# Fitting a nanobody to a helical protein surface

A helical surface that mixes greasy side chains with acids, bases and amides poses a chemical problem: a binder has to cover the nonpolar patches without leaving polar groups cut off from both water and partners. Here the surface belongs to a nucleotidyltransferase substrate binding protein (TIGR01987 family) from Bacteroidota, and the binder is a nanobody. Every structure and outcome below is computed, and none is measured.

Target sequence: MKRKEEKIDQLNEALKLGQVHCDRMNFAFGKIKHFFPLSRDKYLSVSSEDMSFFDQLIFRFSKLQDSMGHKLFPSVLEFLEEDVRGVSFIDILGKLEELNYLKDKNVWLQLRETRNIVTHEYPFVTDQVIDGLNLLFEHCQVLTDVFYHMKMKAEEKYLTL

Starting nanobody: QLQLVESGGGLVQAGGSLRLSCTASGSTYSMGWFRQGPGKEREFVAYINWDGSITYYADSVKGRFTISRDNAKNTLYLQMNSLKSEDTAVYYCAADSASSLLYEVWGKGTRVTVSS

The predicted pose of the binder on its target:
């Protein structure tokens, strides 16, 4: 059984990690948003410098999602005194939704599908990758909103302690 | 240590506007506004990241409030438009420290009263 101080430290570390990924994702977003909606011709014309921002967008989208699912979500539940031992990932999402730390678990699952579509074949130039990149770009704000909602709910709860 | 000072609160008619300011004594990372209404718990209002490129709003204020910052002046702003009686609260400026996101530095608050 983790002590209260350990749960708070764990949550804070998960929030710090998520914040880094979120900030760097949105920095890359700002650099490349003018290419979107992306076409094959636009994608083929992207400079090497700008391609590095596409790489960072995709990488940070993936890392933010991974760190949230593996670290932040369980850490929030433990902070709220919920037992996460042996709990499936789907049940973790359901509990977070019940507690209003996640507004809609189905949105989260859509974000994972988007990441998987892009990362399977990136950087190859296929219609599937182009369509996936357009969807991932639109989903950056959605992922950002999911992270900040959970962060702000946790901070509000912390203020009551 | 970092200190935050809010200003700009006051009495305003419903439908009116106010602009809150928060001056920090040094450099800050992310900043935000929280509020505490009568008999209520402190709640999130708006957040802005270090360079202002990302903002996030509570649903209750989205479209009416605008958060901004001027890093040259170490100052955070909250433009509050179309004010409602439900917006009556003490408004607190908060900043993330380099060491922790859960242990934000807080100002003493500025009171906003929206009369009908």
């Amino acid at each position: 059984m983790k002590r209260k101080e350990e749960k708070i430290d764990q949550l804070n570390e998960a929030l710090k990690l998520g914040q880094v990924h979120c900030d760097r994702m949105n920095f890359a977003f700002g650099k490349i948003k003018h290419f979107f909606p992306l076409s094959r011709d636009k994608y083929l014309s992207v400079s090497s410098e700008d391609m590095s921002f596409f790489d960072q967008l995709i990488f940070r989208f993936s890392k933010l999602q991974d760190s949230m699912g593996h670290k932040l979500f369980p850490s929030v539940l433990e902070f709220l005194e919920e037992d996460v031992r042996g709990v499936s990932f789907i049940d973790i999402l359901g509990k977070l939704e019940e507690l209003n730390y996640l507004k809609d678990k189905n949105v989260w699952l859509q974000l994972r599908e988007t990441r998987n579509i892009v990362t399977h074949e990136y950087p190859f130039v296929t219609d599937q990758v182009i369509d996936g990149l357009n969807l991932l770009f639109e989903h950056c704000q959605v992922l950002t909103d999911v992270f900040y909602h959970m962060k702000m709910k946790a901070e509000e709860k912390y203020l009551t302690l | 240590q970092l200190q935050l000072v809010e200003s700009g609160g006051g009495l305003v008619q419903a439908g009116g506007s106010l602009r809150l300011s928060c001056t920090a004594s040094g450099s800050t990372y992310s900043m935000g506004w929280f509020r505490q209404g009568p008999g209520k718990e402190r709640e999130f209002v708006a957040y802005i990241n270090w360079d202002g490129s990302i903002t996030y709003y509570a649903d209750s204020v989205k479209g009416r409030f605008t958060i901004s910052r001027d890093n040259a002046k170490n100052t955070l702003y909250l433009q509050m438009n179309s004010l409602k009686s439900e917006d009556t609260a003490v408004y607190y400026c908060a900043a993330d420290s380099a060491s922790s996101l859960l242990y934000e530095v807080w100002g003493k608050g500025t009171r906003v009263t929206v009369s009908s």

Numbering runs sequentially along each chain, with no antibody scheme. At the start, the binder's Phe44, Tyr47, Ile54 and Tyr56 cover the area around target Tyr148 and Met152. Its third complementarity-determining loop, CDR3, lays Leu101 and Leu102 near target Asn12 and Leu15. Each mutant is compared with the parent, meaning the best design so far.

## CDR3 and its surroundings

Q: Is S100R, in CDR3, predicted to be affinity-enhancing, affinity-reducing or affinity-neutral?

A: Affinity-enhancing, by prediction, and this mutant becomes the parent. Binder Ser100 hydrogen-bonds to target Asn12, whereas the longer arginine reaches target Asp9 and forms a salt bridge. A backbone hydrogen bond between binder Ser99 and target Lys16 disappears. The new ion pair may help, though this comparison cannot separate charge from side-chain size.

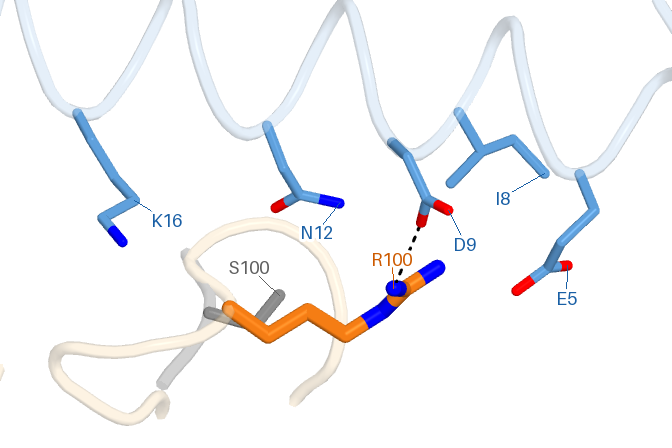
S100R, with the old side chain in gray, the new one in orange, and target residues including Asp9, Asn12 and Lys16 in blue. Here and below, any dashes link polar atoms that lie close in one sampled model; some don't hold up in repeat predictions, and the text doesn't count them.

Q: True or false: Y103G, further along CDR3, is predicted to cost the binder some binding.

A: True, modelled binding is lost, so the parent stays. Binder Tyr103 only grazes target Tyr158, and glycine scarcely reaches target Glu155. The bond from binder Ser99 to target Lys16 even returns, so the contacts explain little. The tyrosine may help shape the loop.

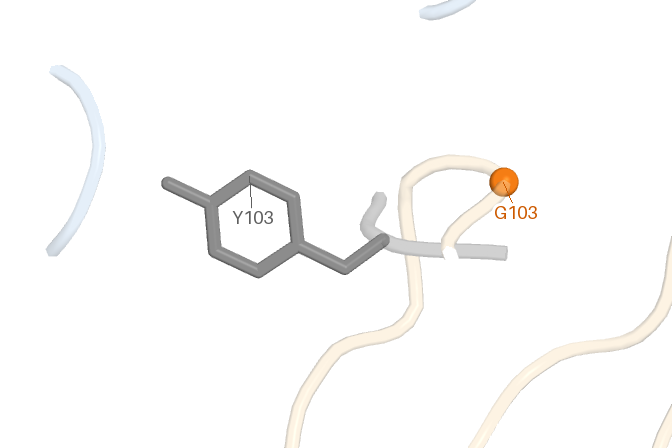
Y103G, with the old binder laid onto the new pose and no target residue close enough to be drawn.

## Binder loops along the target's N-terminal region

Q: What is I54F, in CDR2, likely to do to binding?

A: Likely diminish it, by a large predicted margin. Binder Ile54 nestles against target Asp23, Asn26 and Tyr148. Phenylalanine keeps Tyr148 but trades the others for target Thr144, and binder Tyr56 loses touch with target His149 and Met152. The ring is probably too bulky to sit where isoleucine does, and the parent keeps Ile54.

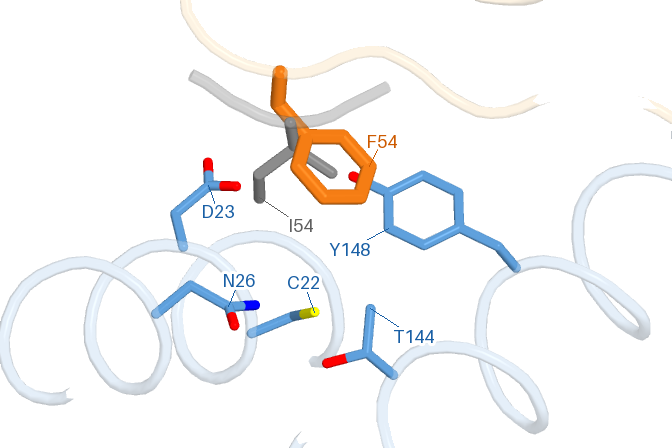
I54F beside target Asp23, Asn26, Thr144 and Tyr148.

Q: Going by the predictions, can I order R100H without worrying about losing binding?

A: No, binding is expected to drop, and Arg100 stays. The binder gives up its salt bridge to target Asp9 for a faint brush with target Asn12. Histidine's short, rigid, polar ring may adapt to this spot less well than a flexible chain.

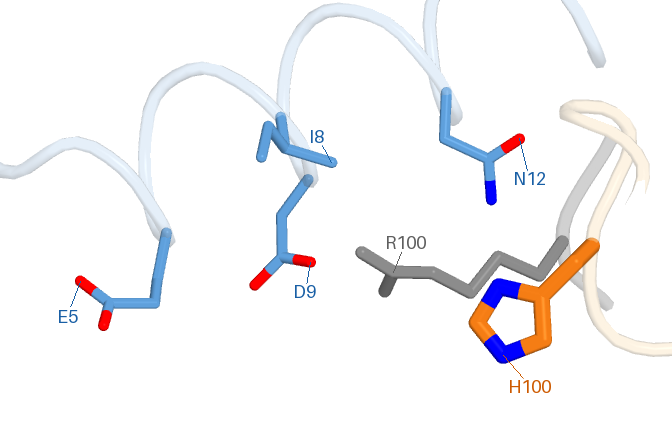
R100H near target Ile8, Asp9 and Asn12.

Q: How would you categorise N49S, in CDR2: predicted to enhance affinity, reduce it or leave it alone?

A: It is computed to be about affinity-neutral, and is not carried forward. Binder Asn49 makes only glancing contact with target Asp23, and serine does the same with target Asn26. Neither small polar residue seems to contribute much here, although the mutant adopts a different pose, which clouds the comparison.

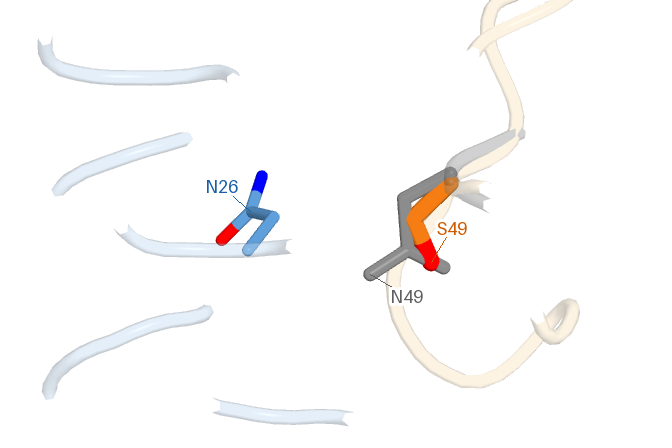
N49S near target Asn26, with the old binder laid onto the new pose.

## The patch around target Tyr148

Q: True or false: Y56S, just beyond CDR2, would cost some predicted binding.

A: True, and the predicted loss is large, so the parent stands. Binder Tyr56 spreads across target Asp145, Tyr148, His149 and Met152. With serine, the nanobody cannot be placed reliably, leaving no new contacts to read. Presumably so small a side chain cannot replace the ring's broad surface.

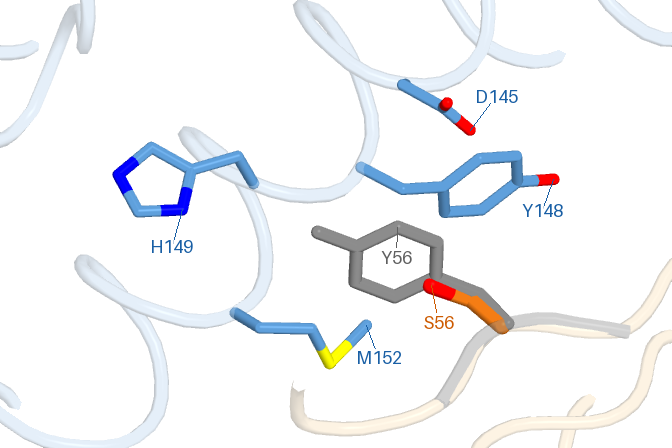
Y56S laid onto the earlier design's pose, with target Asp145, Tyr148, His149 and Met152.

Q: What is I54T likely to do to binding?

A: Diminish it, the prediction says, so Ile54 remains. Threonine still rests on target Tyr148 but lets go of target Asp23 and Asn26. It branches as isoleucine does, yet is shorter and carries a hydroxyl, which suggests that branching alone is not enough.

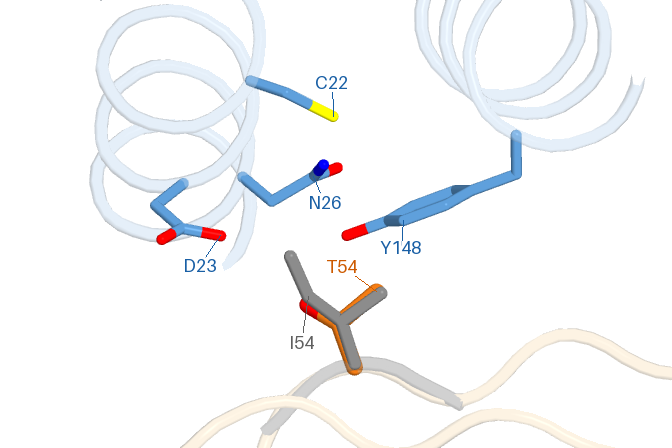
I54T among target Cys22, Asp23, Asn26 and Tyr148.

Q: Can I order Y56H and expect to keep binding?

A: No, predicted binding falls steeply, and Tyr56 is kept. The tyrosine's contacts with target Asp145, Tyr148, His149 and Met152 give way to a complex with no dependable arrangement. Histidine is aromatic but smaller and more polar, so this patch seems to need more than just any ring.

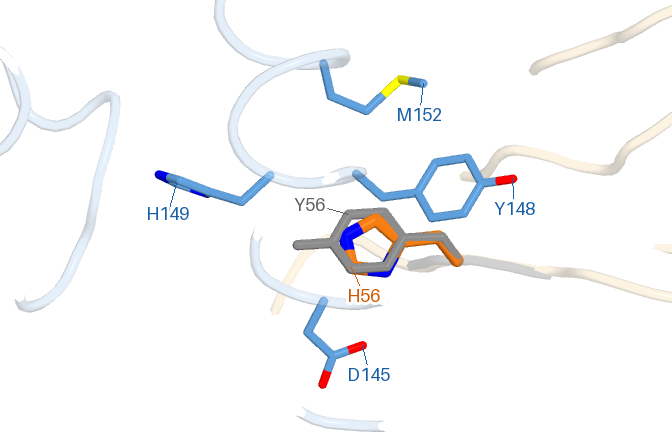
Y56H laid onto the earlier design's pose, beside target Asp145, Tyr148, His149 and Met152.

## Loop contacts across the target's helices

Q: Categorise the predicted effect of Y103W: affinity-enhancing, affinity-reducing or affinity-neutral?

A: Affinity-reducing in the model, so the parent is unchanged. Where binder Tyr103 skims target Tyr158, tryptophan leans on target Glu155 and hydrogen-bonds to it. However, binder Leu101 loses its backbone hydrogen bond to target Asn12, and binder Arg42 leaves target Leu159. The larger ring may win its local contacts by shifting the rest of the binder.

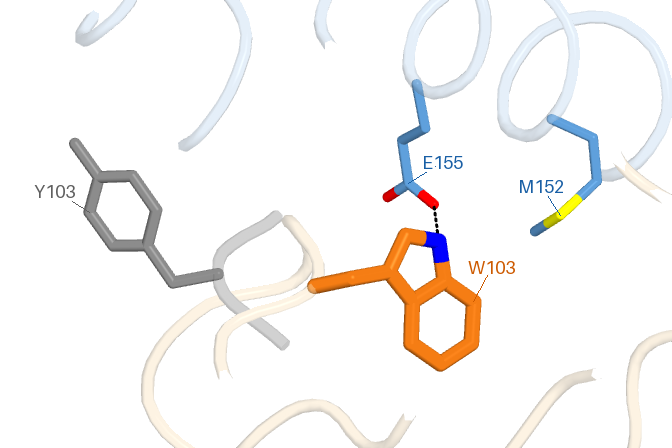
Y103W near target Met152 and Glu155, with the old binder laid onto the new pose.

Q: True or false: L101Y, in CDR3, is expected to give up some binding.

A: True, a great deal of predicted binding is lost, and the edit is dropped. Both side chains lie against target Leu15, Lys16 and Gln19, but the tyrosine mutant lacks the backbone hydrogen bond to target Asn12. Making room for the ring may pull the binder's main chain out of position.

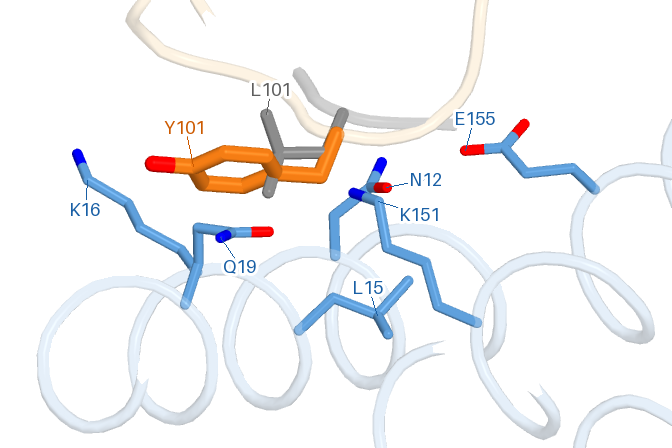
L101Y with target Asn12, Leu15, Lys16 and Gln19.

Q: Back in CDR2, what is I54N likely to do to binding?

A: Likely diminish it, as computed, so Ile54 stays. Asparagine retains target Asn26 but loses target Asp23 and Tyr148. A new hydrogen bond from binder Glu104 to target Tyr158 does not make up the difference. An amide is probably a poorer partner for the Tyr148 ring than a hydrocarbon.

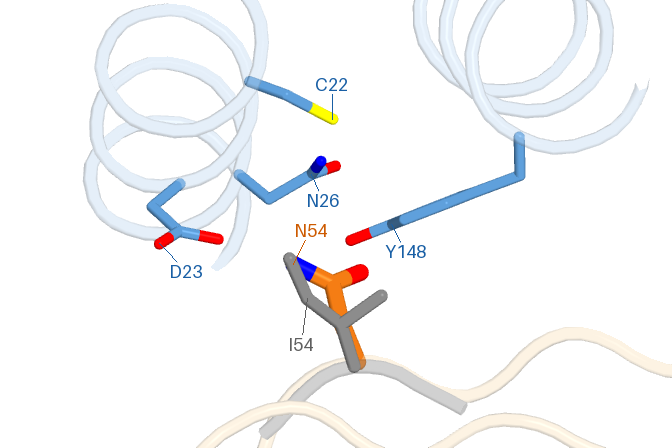
I54N beside target Cys22, Asp23, Asn26 and Tyr148.

## Around target Glu155 and Asn26

Q: Can I order E104K, near the end of CDR3, without fearing a predicted loss of binding?

A: Yes, binding is predicted to improve, and this mutant becomes the parent, with Arg100 retained. Binder Glu104 has no lasting partner on the target, whereas lysine lies along target Glu155 and forms a salt bridge with it. Lysine also comes near the like-charged target Lys151, but the attraction apparently outweighs that repulsion.

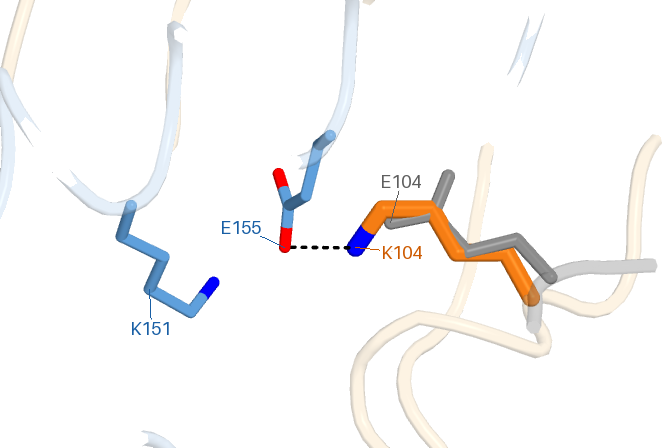
E104K with target Lys151 and Glu155.

Q: In this new parent, is I54F predicted to be affinity-enhancing, affinity-reducing or affinity-neutral?

A: Affinity-reducing, by prediction, and it is not adopted. Binder Ile54 now touches target Cys22, Asn26 and Tyr148, while phenylalanine meets target Asn26, Phe29, Gln141 and Thr144. Binder Asn49 loses a hydrogen bond to target Asp23. Binder Leu102 gains contact with target Ala154, and binder Tyr103 bonds to target Tyr158, but these gains seem not to repay the ring's displacement.

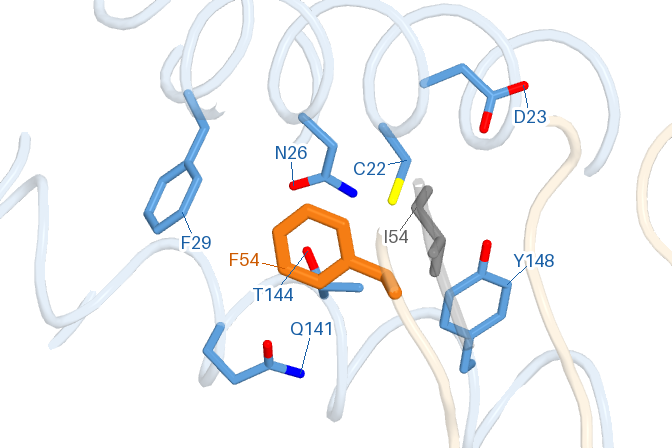
I54F among target Cys22, Asn26, Phe29, Gln141, Thr144 and Tyr148.

Q: True or false: K104Y would cost the binder some of its modelled binding.

A: True, predicted binding weakens, so Lys104 stays. Tyrosine still lies against target Glu155 but offers a hydrogen bond in place of the salt bridge. Binder Tyr103 also gains a hydrogen bond to target Tyr158. A neutral donor appears to serve the glutamate less well than a positive charge.

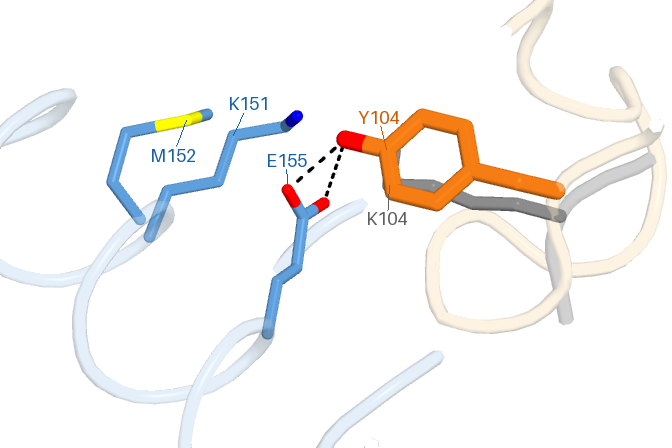
K104Y near target Lys151, Met152 and Glu155.

Q: What is K104A likely to do to binding?

A: It is expected to diminish binding, and the parent stands. Alanine avoids target Lys151 but loses the salt bridge and all sustained contact with the target, although binder Phe34 now touches target Glu155. This suggests that lysine contributes something of its own beyond removing the original acid.

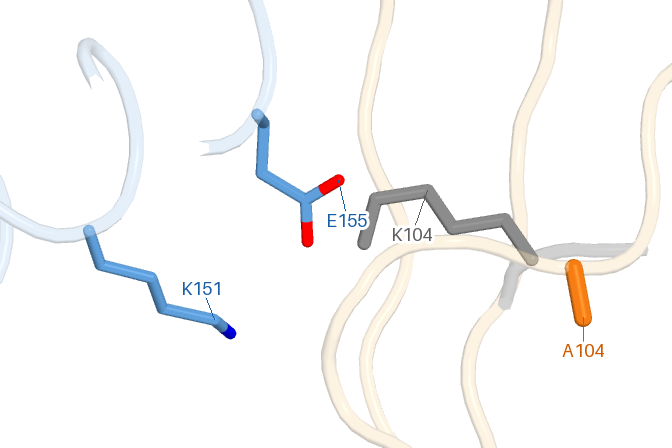
K104A beside target Lys151 and Glu155.

## CDR3 against target Asn12 and Leu15

Q: Can I order L102T and expect binding to survive intact?

A: No, binding is predicted to drop sharply, so Leu102 remains. This binder leucine sits among target Leu11, Asn12, Leu15, Glu155 and Tyr158, with a backbone hydrogen bond to Asn12. Threonine keeps only Tyr158. Binder Leu101 shifts from target Lys16 and Gln19 toward target Leu11, Ala154 and Glu155, and binder Arg100 loses its salt bridge. The loop seems to rearrange to cover the nonpolar surface that threonine leaves bare.

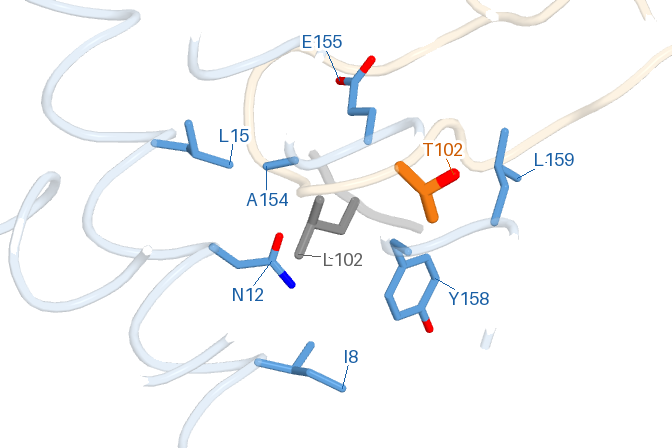
L102T with target Asn12, Leu15, Ala154, Glu155 and Tyr158.

Q: Where does R100L fall in the predictions: affinity-enhancing, affinity-reducing or affinity-neutral?

A: Roughly affinity-neutral as modelled, and the parent keeps Arg100. Arginine pairs with target Asp9 and rests against target Asn12, whereas leucine merely brushes Asn12. The contacts do not explain the tie, which suggests that this salt bridge is dispensable.

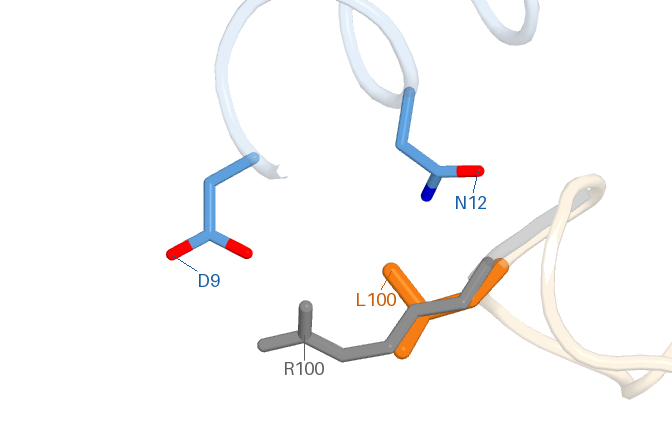
R100L near target Asp9 and Asn12.

Q: True or false: L101I is predicted to cost the binder some binding.

A: False; it gains predicted binding and is carried forward. Isoleucine keeps the backbone hydrogen bond to target Asn12 and the contacts with target Leu15 and Lys16, while giving up target Gln19 and Lys151. Binder Tyr47 now settles against target Lys151 and Glu155 and hydrogen-bonds to the latter. Moving the side chain's branch closer to the backbone may let the neighbouring surfaces fit more closely.

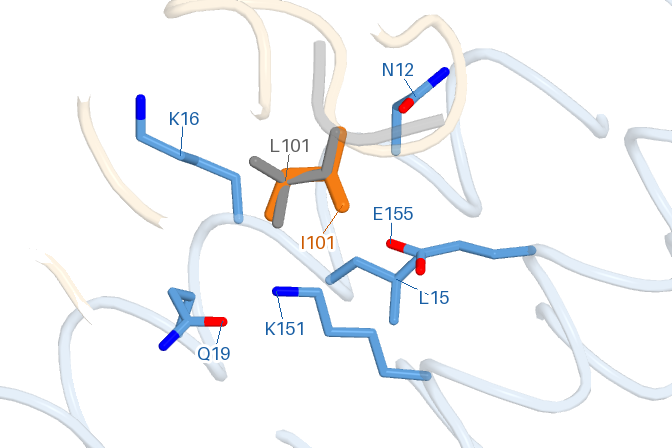
L101I among target Asn12, Leu15, Lys16, Gln19, Lys151 and Glu155.

## What this surface asks of a binder

The best design combines S100R, E104K and L101I, and is predicted to bind far better than the start.

Final nanobody: QLQLVESGGGLVQAGGSLRLSCTASGSTYSMGWFRQGPGKEREFVAYINWDGSITYYADSVKGRFTISRDNAKNTLYLQMNSLKSEDTAVYYCAADSASRILYKVWGKGTRVTVSS

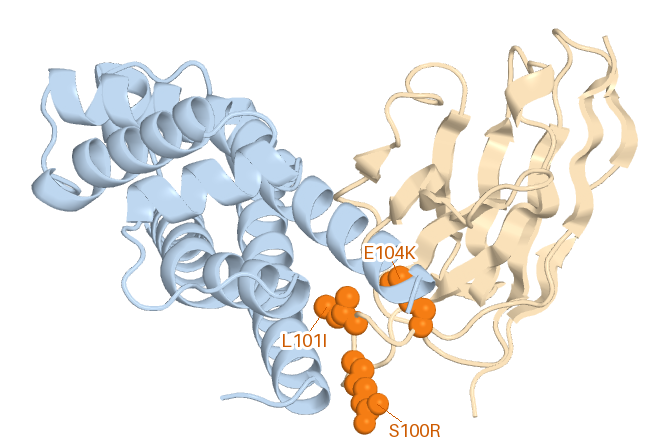
The whole final complex, with the target in pale blue, the binder in pale orange and the side chains that differ from the start as orange spheres.

The predictions favor medium-sized aliphatic side chains against target Leu15: isoleucine at binder position 101 and leucine at 102, both with backbone hydrogen bonds to target Asn12. Around target Tyr148, they favor isoleucine at binder position 54 and tyrosine's broad ring at 56. Binder Phe44 and Tyr47 cover target Met152, and binder Phe34, Arg42 and Trp106 meet target Leu159, though no edit tests these positions.

Among charges, the predictions favor lysine at binder position 104, facing target Glu155. Binder position 100 is less specific: arginine outperforms serine and histidine, but leucine does about as well, and in the final complex Arg100 rests on target Asn12 without the salt bridge to Asp9.

They argue against aromatic bulk at binder positions 54 and 101, smaller polar replacements at 54, 56 and 102, and glutamate, tyrosine or alanine at 104. They also favor keeping binder Tyr103 over glycine or tryptophan, even though it makes little direct contact with the target.